The starting design is a 64-residue helical minibinder that lays its second helix across strands and loops of a bacterial dTDP-4-dehydrorhamnose 3,5-epimerase, with its first helix helping at one edge.

Target: MNVIAAPLADSLIFEPERFGDQRGFFQENFRVADYRLAGIEDELVQDNWSRSVKGVLRGMHFQHQAPQGKLISVMRGEIYDVAVDVRRHSANFGRWQAVVLSEYKPQQLWLPPGFAHGFLVLSDVADVIYKTSSYYNAACEGSFSWNDPKLAIHWPASPLHLSAKDASAPSFAQAMATLGKPE

Starting design: MREKYIKKAQKVFDELYKEDIEAYVFFVNAMSYANGLDLSEETFKKIIEALEKAAKEVLKEKKQ

This is the structural model for those sequences.
Amino acid sequence: MNVIAAPLADSLIFEPERFGDQRGFFQENFRVADYRLAGIEDELVQDNWSRSVKGVLRGMHFQHQAPQGKLISVMRGEIYDVAVDVRRHSANFGRWQAVVLSEYKPQQLWLPPGFAHGFLVLSDVADVIYKTSSYYNAACEGSFSWNDPKLAIHWPASPLHLSAKDASAPSFAQAMATLGKPE
Amino acid sequence: MREKYIKKAQKVFDELYKEDIEAYVFFVNAMSYANGLDLSEETFKKIIEALEKAAKEVLKEKKQ
């Protein structure tokens, strides 16, 4: 298991070993001890699978309370993955990063709790598996626009497909106004 | 005015997308990081122009 820093502080790229021959490959996709050795003490409690076609963009998504750490893998295809640091006291609050994840390169992206996440499908089909450190909670669901002009996230293409919810998501500023209000 | 320099460099980075997606992602992240720094307009311009020049050189090598 190789571990390298992703562009934003506290995000990491994990590189599991992949054993291949002419028939295909074997990869141990998740062994909790490897991530604990890298300093991830979050318990990954939920595993999600999405399948999306070319040009689908999903995002930008986060949870207001019980924020989710995410371990993101691509089982088929290729995505342009974007994360935004939404930890209110972070030196990188409102900064974004981009990473390409694909089935052809055994890389996994770790986003600690407090990042918003989205991705654009670059391949004809993408299968994304991601583990989360807390359960999905509809009452804590938050989102903001993928093309927010203040964030100025650079995507390699305009999306061909958005859900109605993602298409009508609020601005970054509006979403952050509701994030974790002080007591 | 940062937007002028960003827009010009992005045009070059976008040409890399089809030639070398790893280089494209590097330049996009580097410019995003620089844009987040408290830099004078003069220093920002010099940094973005250096990134643009490097991206043009990488693009030139990939098209040969």

On the binder's second helix, Ile21, Tyr24 and Val28 cover a patch formed by target Tyr80, Trp96, Val100, His154 and Pro156. Binder Asn29 and Ser32 hydrogen-bond to the backbone of a target strand, while Glu22 pairs with target Lys105. All structures and binding effects here are computed, not measured, and may be mistaken. Each variant is built on the incumbent, the best design so far, and its changes are kept only if it comes out ahead.

Q: How does Y24T, in the second helix, fare?

A: It scores below the starting design. Tyr24 lies against target Tyr80, His154 and Pro156 and hydrogen-bonds to the histidine. Threonine, probably too short to reach them, keeps no steady contact.

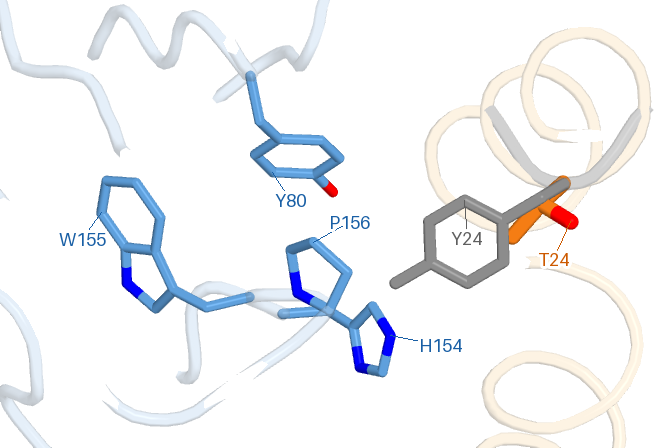
Y24T near target Tyr80, His154 and Pro156, with the old side chain gray, the new one orange and target residues blue. In every panel, a dashed line is a polar contact in that particular model; some don't hold up in repeat predictions, and the text doesn't count them.

Q: What do Y17V, I21M and Y24F do together?

A: Predicted binding is stronger, and this variant becomes the incumbent. Phe24 keeps the tyrosine's packing without its hydrogen bond, suggesting that the ring matters more than the hydroxyl. Met21 still covers target Val100, and Val17, in the first helix, keeps target Pro156 but loses Leu122. Binder Val25 now reaches target Tyr80. No single change can take the credit.

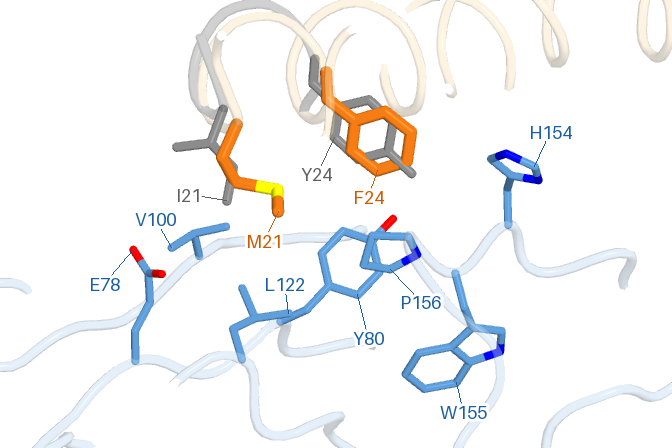
Y24F and I21M among target Tyr80, Val100, His154 and Pro156.

Q: What comes of V25I, next to that phenylalanine?

A: It comes out behind in the prediction. Isoleucine keeps valine's contact with target Tyr80 and adds Val100, so the contacts alone do not explain the loss.

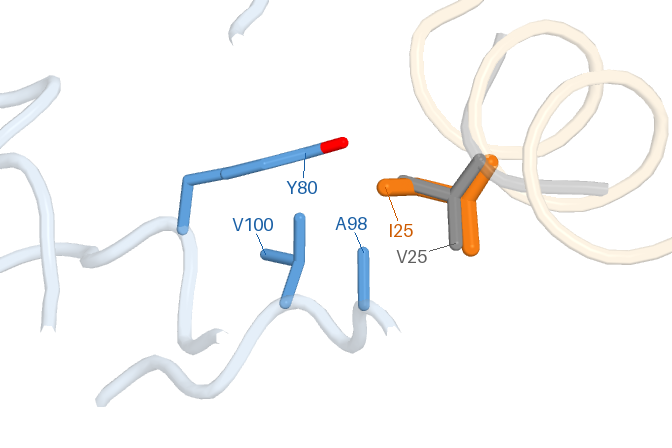
V25I beside target Tyr80, Ala98 and Val100.

Q: How does N29H, a helical turn further on, compare?

A: By the score, it is inferior. Asn29 touches target Pro7 and hydrogen-bonds to the backbone of target Ala98. With histidine, the binder sits differently, meeting target Val99 and bonding to the Val100 backbone. The compact amide may help align the helix with this strand.

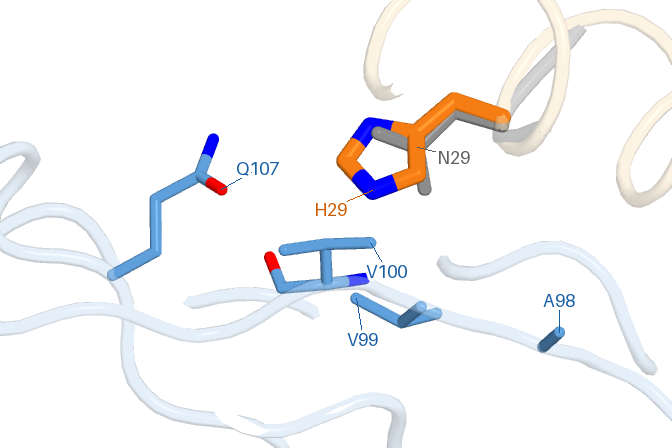
N29H near target Ala98, Val99 and Val100, with the old binder laid onto the new pose.

Q: What follows from M21N, early in the second helix?

A: Predicted binding is far weaker. Met21 rests on target Val100, whereas the asparagine variant cannot be placed reliably. A short polar side chain is probably a poor partner for that nonpolar surface.

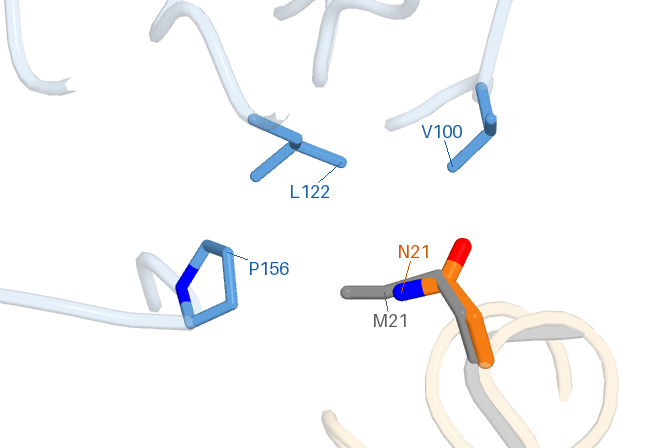
M21N laid onto the earlier pose, near target Val100, Leu122 and Pro156.

Q: How does the combination of Q10R, E22K and V25I fare?

A: It scores far below the incumbent, and its position on the target becomes uncertain. In the incumbent, Gln10 touches target His154, Val25 touches target Tyr80, and Glu22 forms a salt bridge with target Lys105. Reversing that charge may cause repulsion, but V25I is already unfavorable alone and Q10R could contribute too.

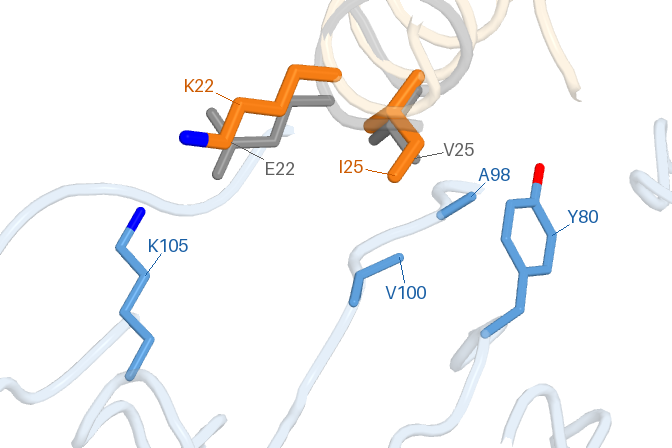
V25I and E22K near target Tyr80, Val100 and Lys105.

Q: What about V28S, N29M and Y33D, all in the second helix?

A: The variant comes out behind in the prediction. Ser28 keeps valine's contacts with target Trp96 and His154, and Asp33 replaces a backbone hydrogen bond to target Arg95 with a salt bridge. Met29 spreads over target Pro7, Trp96 and Gln97 but gives up the bond to Ala98. Binder Asp14 and Ser32 also lose their hydrogen bonds. These losses may outweigh the contacts gained here and elsewhere.

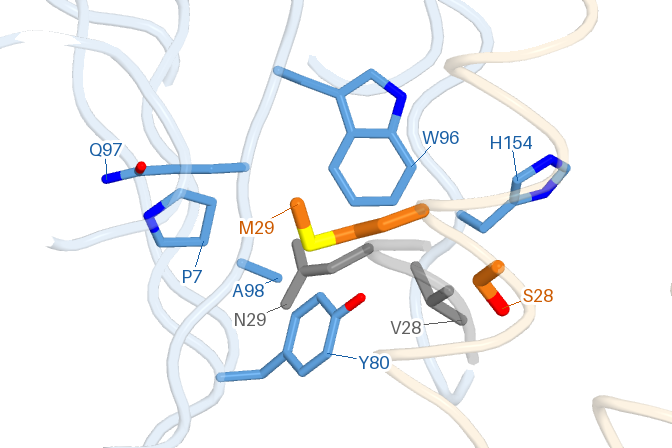
N29M and V28S among target Pro7, Trp96, Gln97, Ala98 and His154.

Q: What does S32L, late in the second helix, do?

A: It leaves predicted binding much weaker. Ser32 sits against target Trp96 and hydrogen-bonds to its backbone; with leucine, no dependable arrangement emerges. Leucine lacks the hydroxyl and is probably too bulky for so close an approach.

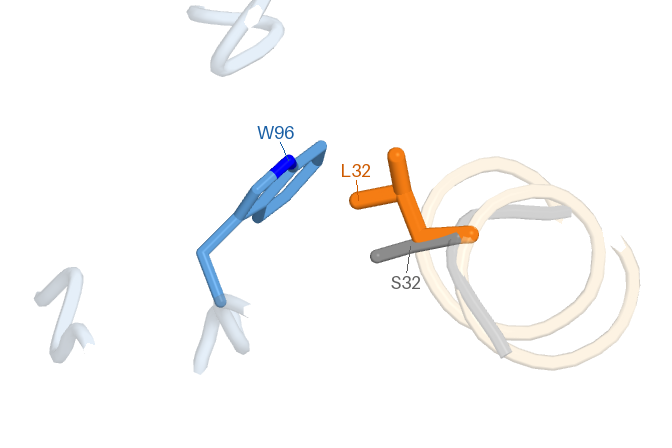
S32L laid onto the earlier pose, beside target Trp96.

Q: How does V17P, in the first helix, compare?

A: It is far inferior by the score. Valine's contact with target Pro156 disappears, as does the packing of binder Ser32 against target Trp96, although Met21 gains target Tyr80. Proline cannot donate a backbone hydrogen bond and may distort the helix.

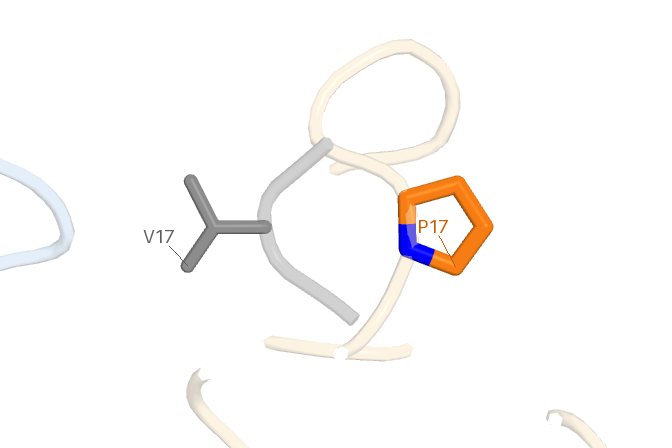
V17P, with the old binder laid onto the new pose.

Q: What comes of L37E, in the loop after the second helix?

A: It scores above the incumbent and is carried forward. Leucine has no lasting contact with the target, while glutamate forms a salt bridge with target Arg95. This charge pair at the edge of the interface plausibly accounts for the gain.

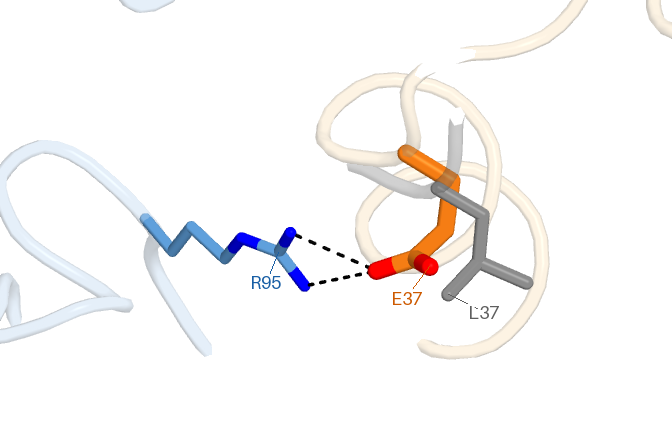
L37E beside target Arg95.

Q: What do Q10I, V25L and N29D do together?

A: They fall far behind in the prediction, with no trustworthy placement. Isoleucine cannot reproduce the hydrogen bond from Gln10 to target His154, and leucine is bulkier than the valine lying against target Tyr80. Aspartate, unlike Asn29, has no side-chain donor to offer the backbone of target Ala98. Any of these could be responsible.

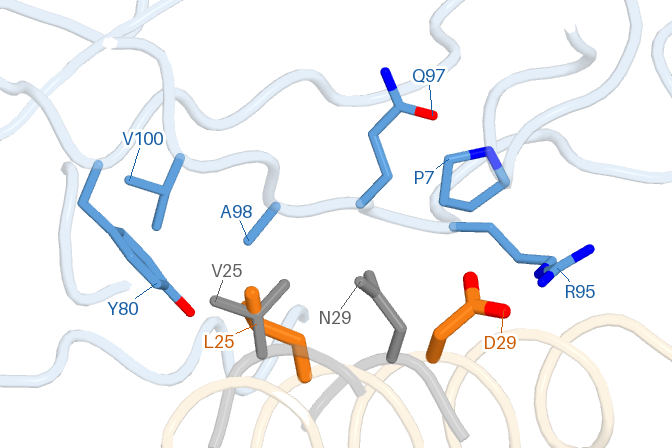
N29D and V25L near target Pro7, Tyr80 and Ala98.

Q: How does I48M, in the third helix, fare?

A: It is superior by the score and joins the incumbent. Neither residue holds a contact with the target, so the interface offers no explanation. An effect on the binder's own packing is possible.

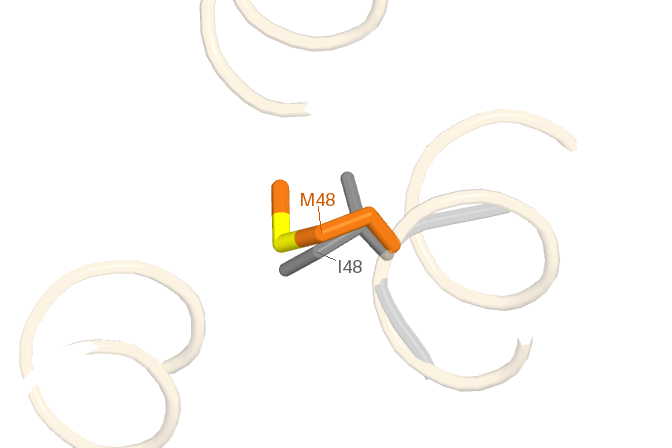
I48M, with no target residue close enough to draw.

Q: What follows from S32F?

A: It scores far below the incumbent. Phenylalanine leans on target Arg95 and Trp96 but loses serine's bond to the Trp96 backbone. Binder Gly36 and Glu37 also lose their links to Arg95, despite extra packing by Met21 and Val25. As with leucine, bulk and a missing hydroxyl seem to unsettle this end of the helix.

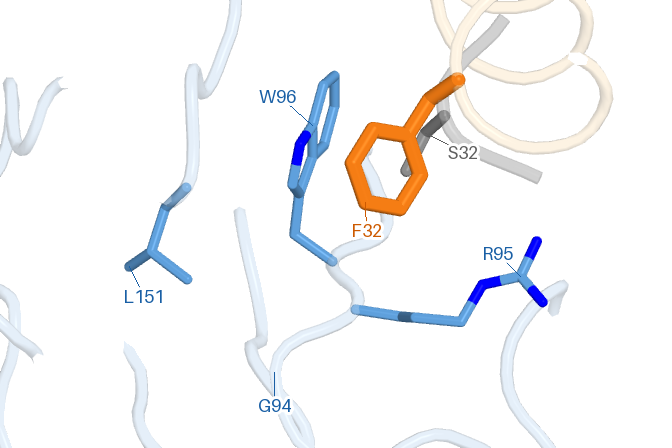
S32F near target Arg95 and Trp96.

Q: What does V17I do?

A: Predicted binding is about the same, so Val17 stays. Both branched side chains touch target Pro156, and the extra carbon finds no new partner.

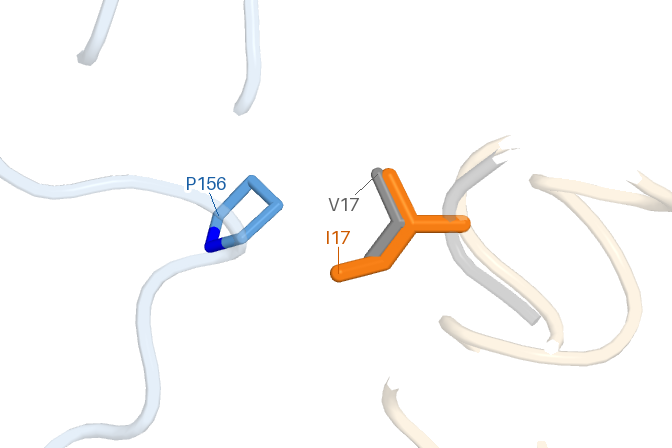
V17I beside target Pro156.

Q: How does the combination of D14S, V17F and F24N compare?

A: Predicted binding is far weaker. Ser14 only grazes target His154, to which Asp14 hydrogen-bonds. Asn24 likewise just brushes His154 and leaves target Tyr80 and Pro156, while binder Val25 also loses Tyr80. Phe17 reaches target Tyr80, Leu122 and Pro156 but apparently cannot compensate. Losing the ring at 24 echoes Y24T, though its share is not isolated here.

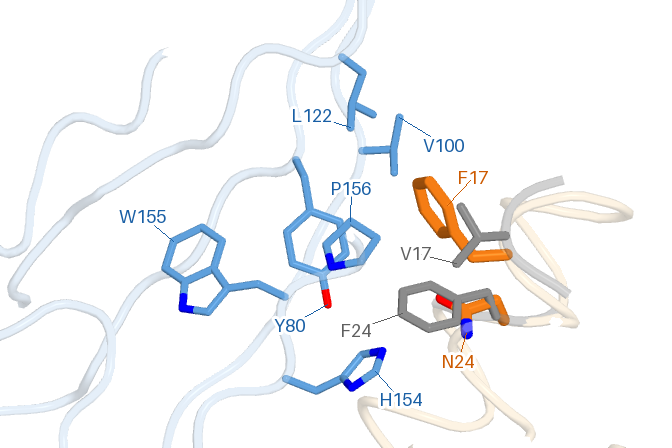
V17F and F24N among target Tyr80, Leu122, His154 and Pro156.

Q: What comes of Y33N, near the end of the second helix?

A: It scores roughly level with the incumbent, which keeps Tyr33. Either residue only skims target Arg95, which may be why the change matters little.

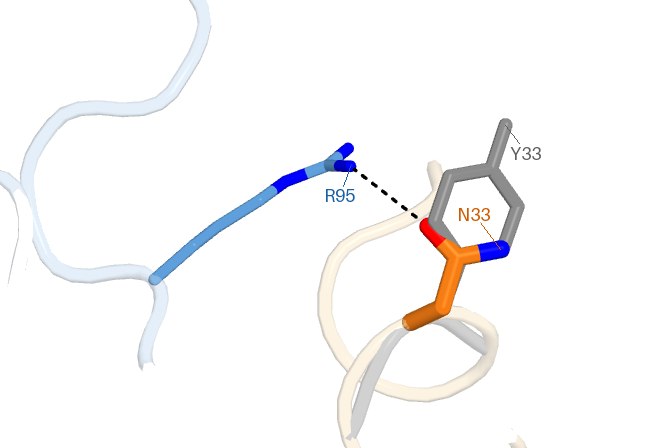
Y33N beside target Arg95.

Q: What about D14Y, Y33S and E37Q together?

A: The variant comes out far behind in the prediction, and where it sits is unresolved. It replaces the aspartate bonded to target His154 and removes the charge paired with target Arg95. Those changes are likelier causes than Y33S, since Tyr33 hardly meets the target, but their effects are not separated.

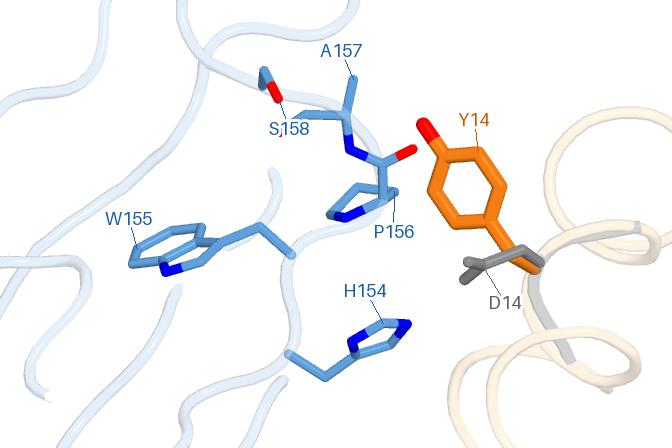
D14Y laid onto the earlier pose, near target His154, Trp155 and Pro156.

The best design overall carries Y17V, I21M, Y24F, L37E and I48M. It scores far above the start, and its interface is predicted with confidence.

Final design: MREKYIKKAQKVFDELVKEDMEAFVFFVNAMSYANGEDLSEETFKKIMEALEKAAKEVLKEKKQ

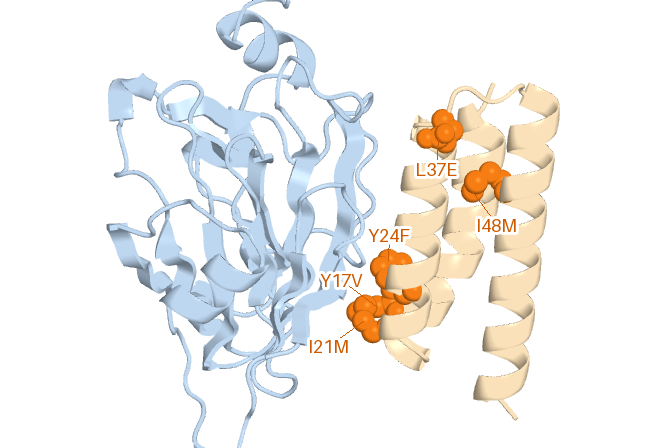
The final complex, with the target pale blue, the binder pale orange and side chains that differ from the start as orange spheres.

Against this target, the predictions favor a nonpolar helix face with well-placed polar anchors. On the binder, that means an aromatic ring at 24 for target Tyr80, His154 and Pro156, a hydrophobic residue such as methionine at 21 for target Val100, and valine or isoleucine at 17 for target Pro156. Valines at 25 and 28 complete the face. Binder Asn29 and a small Ser32 bond to the target strand's backbone, while acidic residues at 14, 22 and 37 meet target His154, Lys105 and Arg95, respectively, though only 37 is tested alone.

The predictions argue against short polar residues at 21 or 24, larger side chains at 25, 29 or 32, and proline at 17. Extra contacts are no guarantee of stronger predicted binding, especially when they cost the hydrogen bonds to the backbone of target Trp96 and Ala98.